The surface covered by this nanobody is one face of a helix and the neighbouring strands of a bacterial DUF302 domain-containing protein. All structures and binding effects here come from computation, not experiment.

Target: MSYHFTVTLTCPFDEALEKATAALKAKGLGVLTTINVQNAMKEKLGEDINPYMILGACSPSHAFKAIQAEDKIGVMLPCNVLVQQKDDGKIEISIVDPVASMSAIHNDALGEVALEVQSLLKGVARDLEASA

Starting nanobody: QVQLVESGGGLVQPGGSLRLSCVDSRSIDNIIYDNWYRQAPGKERELVAALVNGRYPVYADSVKGRFTISRDNAKNTVYLQMRDLKPEDTAVYYCNLEQEGSWFDSPWGQGTQVTVSS

Modelled complex:
């Protein structure tokens, strides 16, 4: 099945990036880190790609529950959100589905945490669609 | 060490206005969020407003249209302009900052009391 939820916006890339960052904060999933992949491809390989930003977002309370259930869960954290500009100029925001991403981990105790985080992330997608 | 100082609270009547200020004693660049939270007696601290990268505001539904967050970089100060205040806005208001690389490791100020008396 799909491992992400995707929302399309028509605003400029920088505005979409700020909207995604704000929508995550509103659901308690604050952005901790950013990776500018466009810059990295240019600098390391000399390759040009469209704007492509990875946001690492985290809810501390859910991260704590997840760590208690699976001490190595940090290899799957934080929740990644991708903001990318498509060739037609539209912006796609793709949000990880934690139920799908954690399905390879054979630990039933993670299921409840994954469902709670999935619900929050679906709320982020709904809020972003409403702001389009 | 970062020290945040909130001010501007007070006693107001319903429908009144206040402007809260939050002064950060350090000059900081990598801030992702400037936040205002509030805590009413017996309740959990809740996000009221955040300003993303000093530019893009987000508001709790309960204050949308009534409160405005802004930042003055020259004064290193974050503002919360509150209008049309209601008794349910009564709380201690706190600011904090979130920098890249912090797991909500944000310094808390002492807070400023806002009381809306009906």
């Amino acid at each position: 099945m799909s491992y992400h939820f995707t929302v399309t916006l028509t605003c400029p890339f920088d505005e979409a990036l700020e909207k995604a960052t704000a929508a995550l904060k509103a659901k308690g999933l604050g952005v901790l880190t950013t990776i500018n992949v466009q810059n990295a491809m240019k600098e390391k390989l000399g390759e040009d790609i469209n704007p492509y930003m990875i946001l690492g977002a985290c809810s501390p309370s859910h991260a704590f529950k997840a760590i208690q259930a699976e001490d190595k869960i940090g290899v799957m954290l934080p929740c990644n959100v991708l903001v990318q500009q498509k060739d037609d100029g539209k912006i796609e925001i793709s949000i990880v589905d934690p139920v799908a991403s954690m399905s390879a981990i054979h630990n039933d105790a993670l299921g409840e945490v994954a469902l709670e985080v999935q619900s929050l992330l679906k709320g982020v997608a709904r809020d972003l669609e409403a702001s389009a | 060490q970062v020290q945040l100082v909130e001010s501007g609270g007070g006693l107001v009547q319903p429908g009144g206005s206040l402007r809260l200020s939050c002064v950060d004693s350090r000059s900081i660049d990598n801030i992702i969020y400037d936040n205002w939270y509030r805590q009413a007696p017996g309740k959990e601290r809740e996000l009221v407003a955040a300003l993303v990268n000093g530019r893009y505001p987000v508001y709790a539904d309960s204050v949308k249209g009534r409160f405005t967050i802004s930042r003055d970089n020259a004064k290193n100060t974050v503002y919360l302009q509150m209008r049309d205040l209601k008794p349910e806005d009564t709380a201690v208001y706190y600011c904090n900052l979130e920098q890249e690389g912090s797991w909500f490791d944000s310094p808390w100020g002492q807070g400023t009391q806002v009381t809306v008396s009906s």

Numbering is sequential along each chain, not by an antibody scheme. Each round mutates the template, the best nanobody so far.

## Round 1

Problem: CDR1's Tyr33 lies against target Thr21, Lys25, Gly30 and Val31, hydrogen-bonding to the Thr21 and Val31 backbones. Is tyrosine 33 to isoleucine neutral for binding?

Solution: Yes, it is predicted to be about neutral, and the template stays. Isoleucine touches only Thr21, and the pose shifts. Some other contacts disappear, but new hydrogen bonds to target Glu15 and Glu18 may compensate.

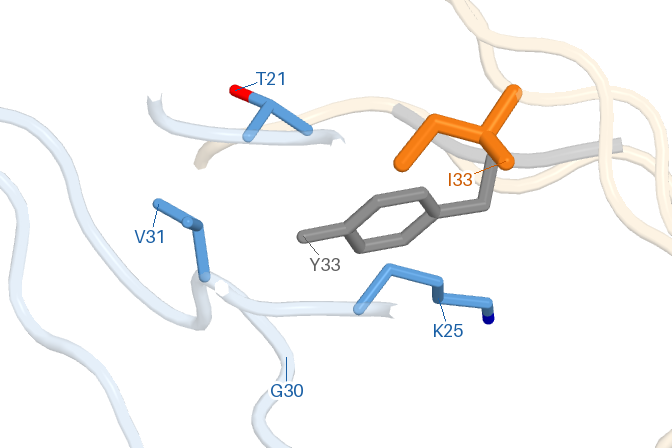
Tyrosine 33 (gray) to isoleucine (orange), with target Thr21, Lys25, Gly30 and Val31 (blue). Dashes in these pictures mark polar contacts in a single prediction; the text counts only contacts that most of the models share.

## Round 2

Problem: CDR3's Ser102 grazes target Leu32. In what direction, if any, does serine 102 to isoleucine move binding?

Solution: Predicted binding stays put, as does the template. Isoleucine finds no lasting contact, so its hydrophobic surface probably goes unused.

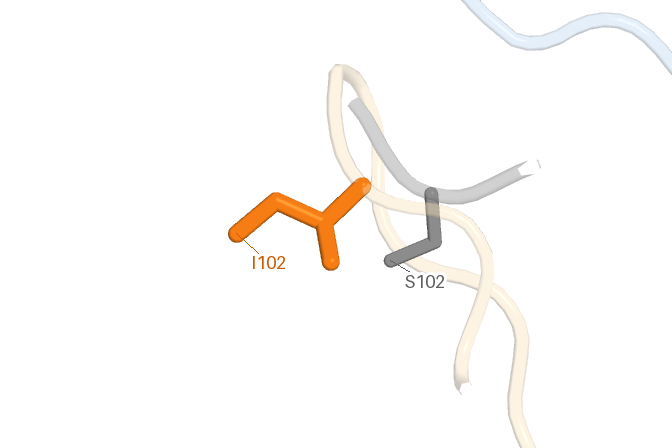
Serine 102 to isoleucine, with no target residue near enough to draw.

## Round 3

Problem: CDR3's Trp103 rests on target Leu32, Cys58 and Ala63. Does tryptophan 103 to phenylalanine improve recognition?

Solution: No, modelled recognition is essentially unaffected, and tryptophan stays. The smaller ring keeps only Leu32, perhaps the contact that matters most.

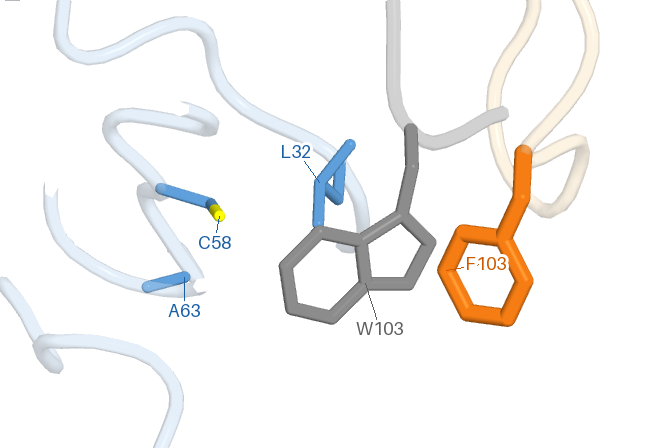
Tryptophan 103 to phenylalanine, with target Leu32, Cys58 and Ala63.

## Round 4

Problem: CDR2's Asn53 brushes target Glu18. How does asparagine 53 to aspartate affect the favourability of binding?

Solution: Computed favourability goes down, and the mutation is dropped. No reliable pose emerges, but repulsion from Glu18 is plausible.

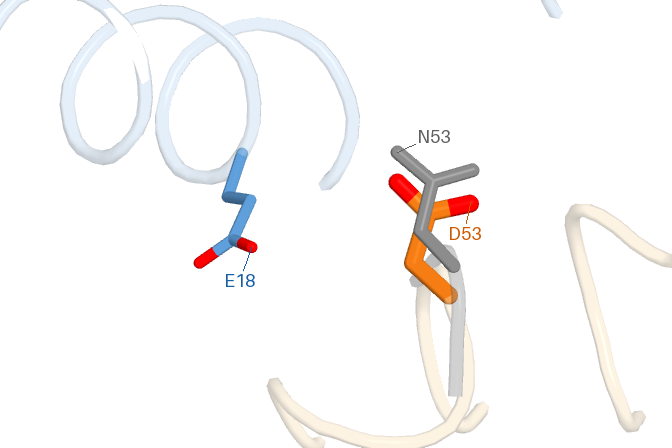
Asparagine 53 to aspartate, with target Glu18.

## Round 5

Problem: CDR3's Glu98 forms a salt bridge with target Lys25. Is glutamate 98 to leucine a neutral change?

Solution: No, it is predicted to be detrimental, so glutamate stays. The pose is uncertain, but leucine presumably leaves the lysine's charge unpaired.

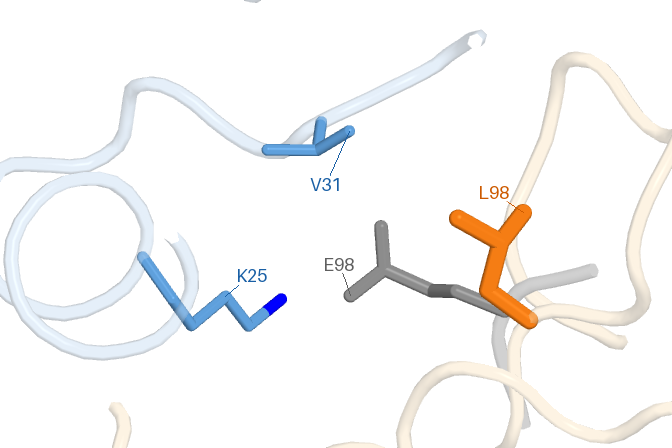
Glutamate 98 to leucine, overlaid on the template's pose, with target Lys25 and Val31.

## Round 6

Problem: CDR3's Glu100 hydrogen-bonds to the backbone of target Thr34. Which way, if any, does glutamate 100 to aspartate move binding?

Solution: Upward in the model, making this the new template. Aspartate keeps the backbone bond and adds packing and hydrogen bonds with target Thr33 and Thr34. The shorter side chain seems to place the same charge closer to their hydroxyls.

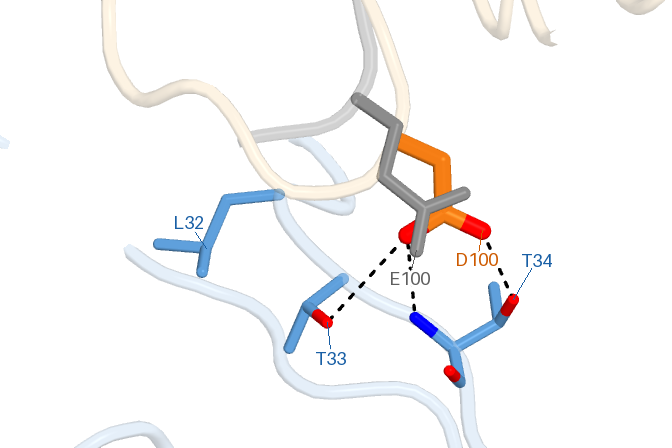
Glutamate 100 to aspartate, with target Leu32, Thr33 and Thr34.

## Round 7

Problem: CDR2's Val52 contacts target Glu18, Thr21 and Ala22, while CDR3's Gly101 bonds backbone to backbone with target Leu32. Do tyrosine 33 to lysine, valine 52 to asparagine, glutamate 98 to leucine and glycine 101 to threonine together improve recognition?

Solution: No, predicted recognition worsens greatly, and the template stands. No dependable pose results. Leucine 98 is already unfavourable alone, but the other mutations' shares are unknown.

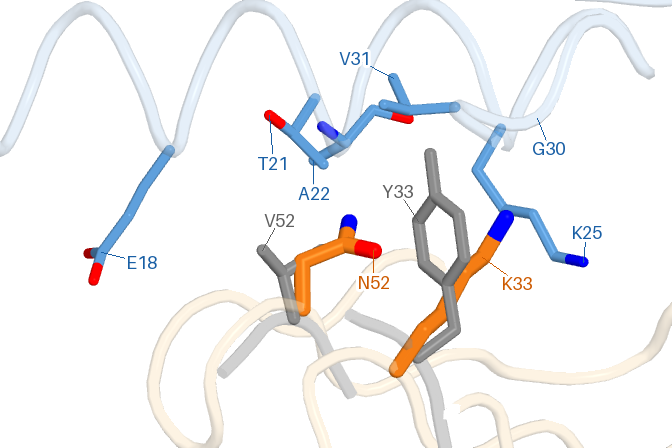
Tyrosine 33 to lysine and valine 52 to asparagine, overlaid on the template's pose, with target Thr21, Ala22 and Lys25.

## Round 8

Problem: The binder's Tyr33 spans the target's helix and strand, from Thr21 to Val31. How does tyrosine 33 to methionine affect the favourability of binding?

Solution: Computed favourability falls steeply, so tyrosine stays. The pose is unresolved. Losing the ring and hydroxyl cannot be the whole explanation, since isoleucine lacks both too; perhaps methionine fails to support a compensating shift.

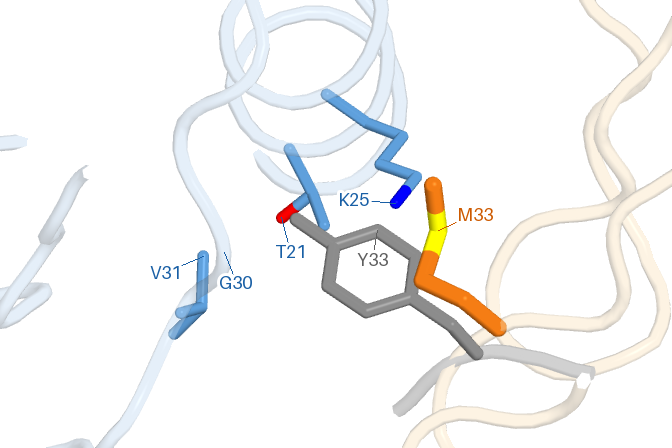
Tyrosine 33 to methionine, with target Thr21, Lys25, Gly30 and Val31.

## Round 9

Problem: CDR2's Arg55 forms a salt bridge with target Glu18. Is combining valine 52 to isoleucine, arginine 55 to lysine, glutamate 98 to tyrosine and tryptophan 103 to phenylalanine neutral?

Solution: No, the set is predicted to be highly detrimental and is discarded. Without a trustworthy pose, losing the charge that pairs with target Lys25 is only a suspected cause.

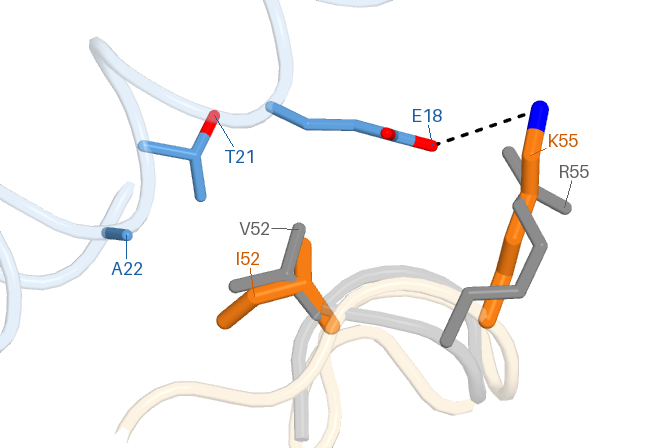
Valine 52 to isoleucine and arginine 55 to lysine, with target Glu18, Thr21 and Ala22.

## Round 10

Problem: The binder's Asn53 still only skims target Glu18. In what direction, if any, does asparagine 53 to tyrosine move binding?

Solution: Predicted binding rises, and tyrosine joins the template. It lies against target Leu17, Glu18 and Thr21 and hydrogen-bonds to Thr21. This broader hold on the helix apparently outweighs losing contacts from binder Ala50 and Val58 to target Lys25 and Ala26, respectively.

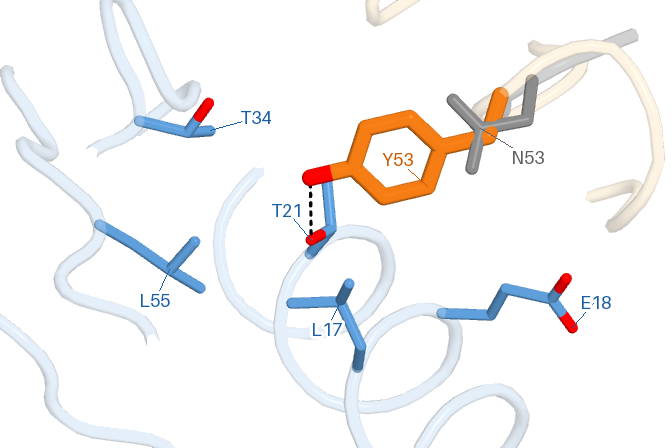
Asparagine 53 to tyrosine, with target Leu17, Glu18 and Thr21.

## Round 11

Problem: Binder Tyr33 and Tyr53 both hold target Thr21, while binder Asp100 and Gly101 hold the adjacent strand. Do tyrosine 33 to arginine, tyrosine 53 to histidine, aspartate 100 to glutamate and glycine 101 to isoleucine confer better recognition?

Solution: No, modelled recognition is far worse, and none is kept. The binder cannot be placed reliably; disturbing helix and strand contacts together may be responsible.

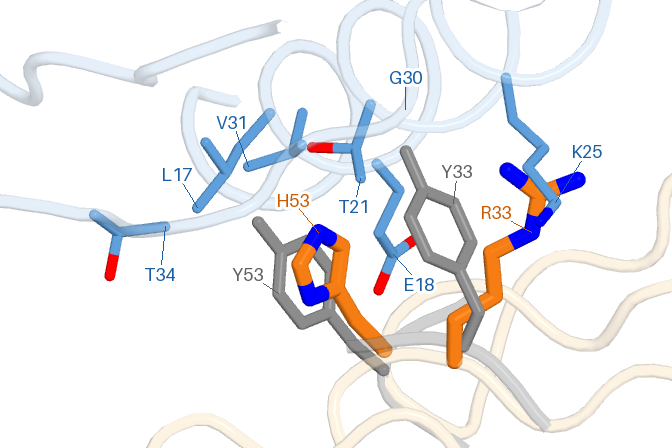
Tyrosine 53 to histidine and tyrosine 33 to arginine, overlaid on the template's pose, with target Glu18, Thr21 and Val31.

## Round 12

Problem: CDR2's Tyr56 covers target Glu18, Lys19 and Ala22. How is the favourability of binding affected by tyrosine 33 to isoleucine, valine 52 to aspartate, tyrosine 53 to serine and tyrosine 56 to asparagine?

Solution: It drops sharply in the calculation, leaving the template unchanged. No clear pose forms, but removing three rings and adding a charge probably strips packing from the helix.

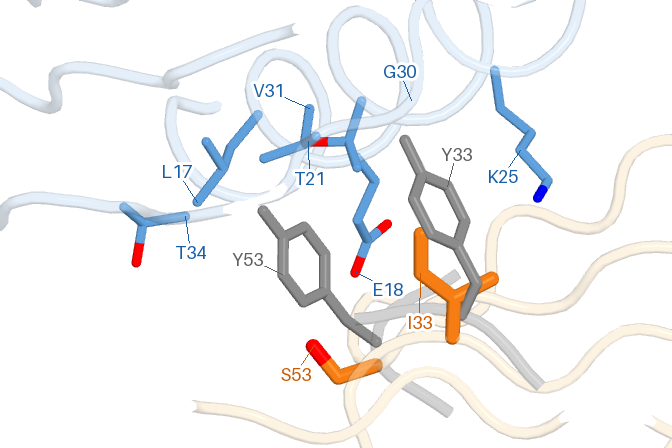
Tyrosine 33 to isoleucine and tyrosine 53 to serine, overlaid on the template's pose, with target Glu18, Thr21 and Val31.

## Round 13

Problem: The binder's Tyr53 sits against target Leu17, Glu18 and Thr21. Is tyrosine 53 to histidine, alone, neutral?

Solution: No, it is computed to be detrimental, so tyrosine remains. Histidine touches and hydrogen-bonds to Glu18, and the contacts lost in round 10 return. These apparently cannot replace tyrosine's reach to Leu17 and Thr21.

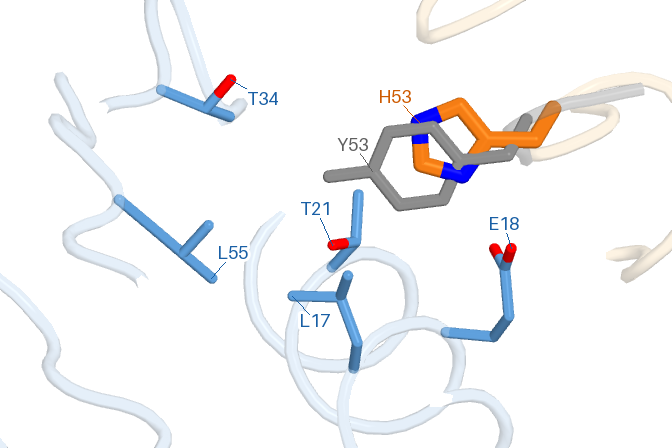
Tyrosine 53 to histidine, with target Leu17, Glu18 and Thr21.

## Round 14

Problem: CDR1's Ile32 leans on target Val31. Which way, if any, do isoleucine 32 to aspartate, tyrosine 53 to phenylalanine, glutamate 98 to tyrosine and tryptophan 103 to leucine move binding?

Solution: Far downward, by prediction, and the template holds. With no credible pose, possible causes include a charge beside nonpolar Val31 and the loss of the salt bridge to target Lys25.

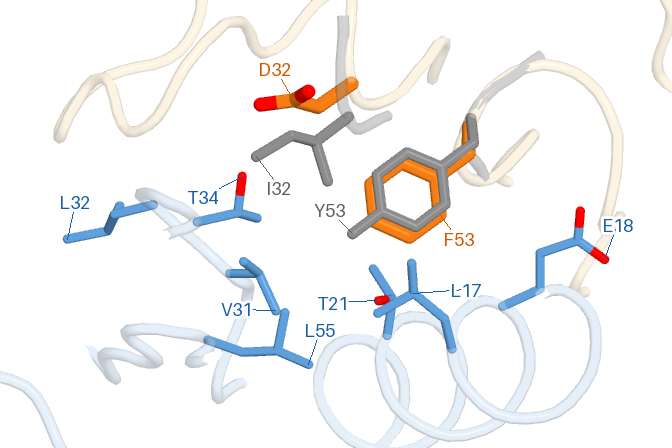
Tyrosine 53 to phenylalanine and isoleucine 32 to aspartate, overlaid on the template's pose, with target Glu18, Thr21 and Val31.

## Round 15

Problem: CDR3's Gln99 just reaches target Leu32. Do tyrosine 33 to leucine, glutamine 99 to glutamate, aspartate 100 to glutamate and tryptophan 103 to isoleucine improve recognition?

Solution: No, predicted recognition worsens severely, and all are dropped. The pose is undetermined. Reversing round 6 and removing Tyr33's hydrogen bonds may both contribute.

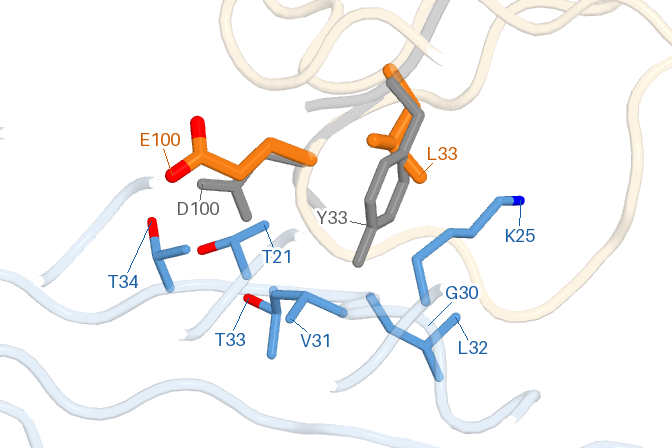
Tyrosine 33 to leucine and aspartate 100 to glutamate, overlaid on the template's pose, with target Thr21, Val31, Thr33 and Thr34.

## Round 16

Problem: CDR1's Asp34 has no steady target contact. CDR2's Tyr56 covers target Glu18, Lys19 and Ala22, binder Val58 meets that same alanine, and binder Ser102 grazes target Leu32. How do aspartate 34 to glutamate, tyrosine 56 to leucine, valine 58 to leucine and serine 102 to arginine affect the favourability of binding?

Solution: Computed favourability goes up, and all four enter the template. Leu58 reaches target Lys25 and Ala26. Leu56 keeps only target Glu18, against which binder Arg55 now also packs. Glu34 and Arg102 gain no contacts. A better fit along the helix is plausible, but no single mutation can be credited.

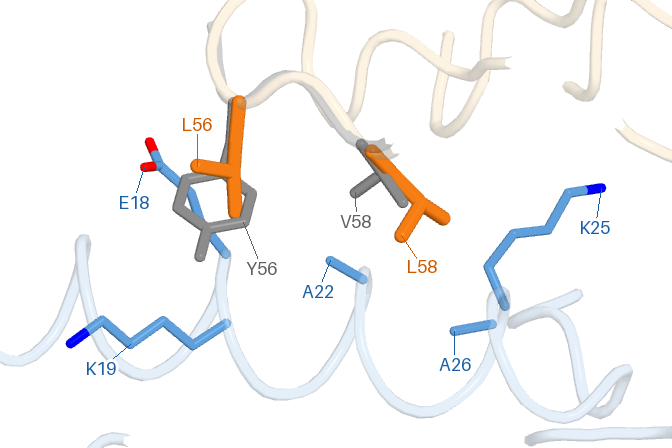
Tyrosine 56 and valine 58, each to leucine, with target Glu18, Ala22, Lys25 and Ala26.

## Round 17

Problem: The binder's Val52 nestles against target Thr21 and Ala22. Is valine 52 to alanine neutral?

Solution: No, it is predicted to be strongly detrimental, so valine stays. Alanine merely brushes target Glu18, suggesting that valine's two methyl groups fill an important space against the helix.

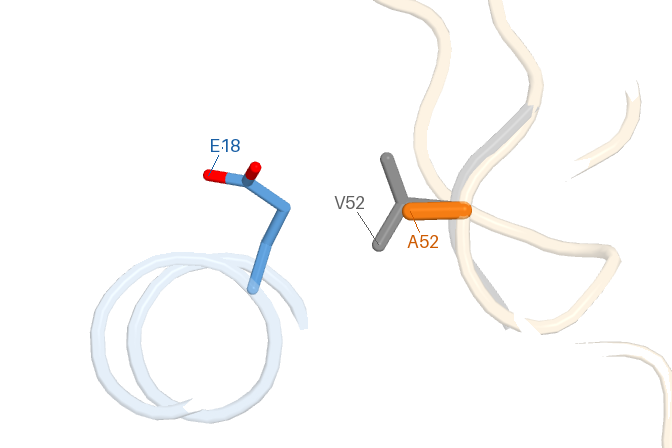
Valine 52 to alanine, with the template overlaid on the new pose, beside target Glu18.

## What the target wants

The best design comes from round 16 and carries the mutations of rounds 6, 10 and 16. Its predicted binding is far better than the start's, with moderate confidence in the modelled interface.

Final nanobody: QVQLVESGGGLVQPGGSLRLSCVDSRSIDNIIYENWYRQAPGKERELVAALVYGRLPLYADSVKGRFTISRDNAKNTVYLQMRDLKPEDTAVYYCNLEQDGRWFDSPWGQGTQVTVSS

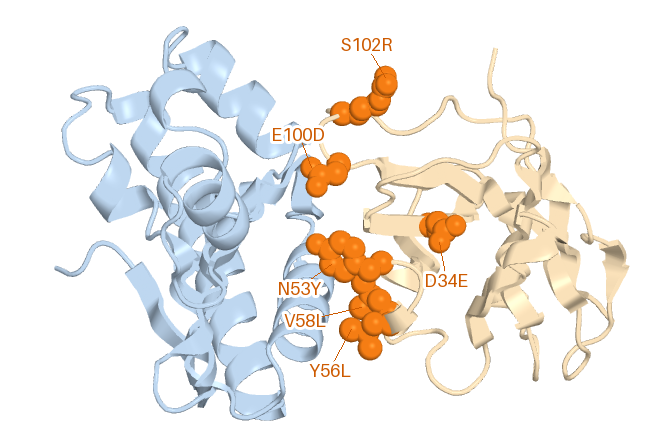
The final complex, with the target pale blue, the binder pale orange and mutated side chains as orange spheres.

Along the target's helix, the predictions favour close packing: valine at binder position 52 and tyrosine at 53, whose ring and hydroxyl engage target Thr21. Leucines at 56 and 58 fit too, though they are tested only within a group. The helix's charges are matched, target Lys25 by binder Glu98 and target Glu18 by binder Arg55, although only Glu98 is tested alone.

Along the strand, they favour a short acidic side chain at 100 for target Thr33 and Thr34. Binder Gly101 supplies a backbone bond, and either tryptophan or phenylalanine at 103 covers target Leu32. Binder Tyr33 links helix and strand; isoleucine is tolerated there with a shifted pose, but methionine is not.

The predictions argue against aspartate or histidine at 53, shrinking 52 to alanine, and removing the charge at 98. Every combination that replaces Tyr33 or Glu98 alongside other interface residues also fares far worse in the models.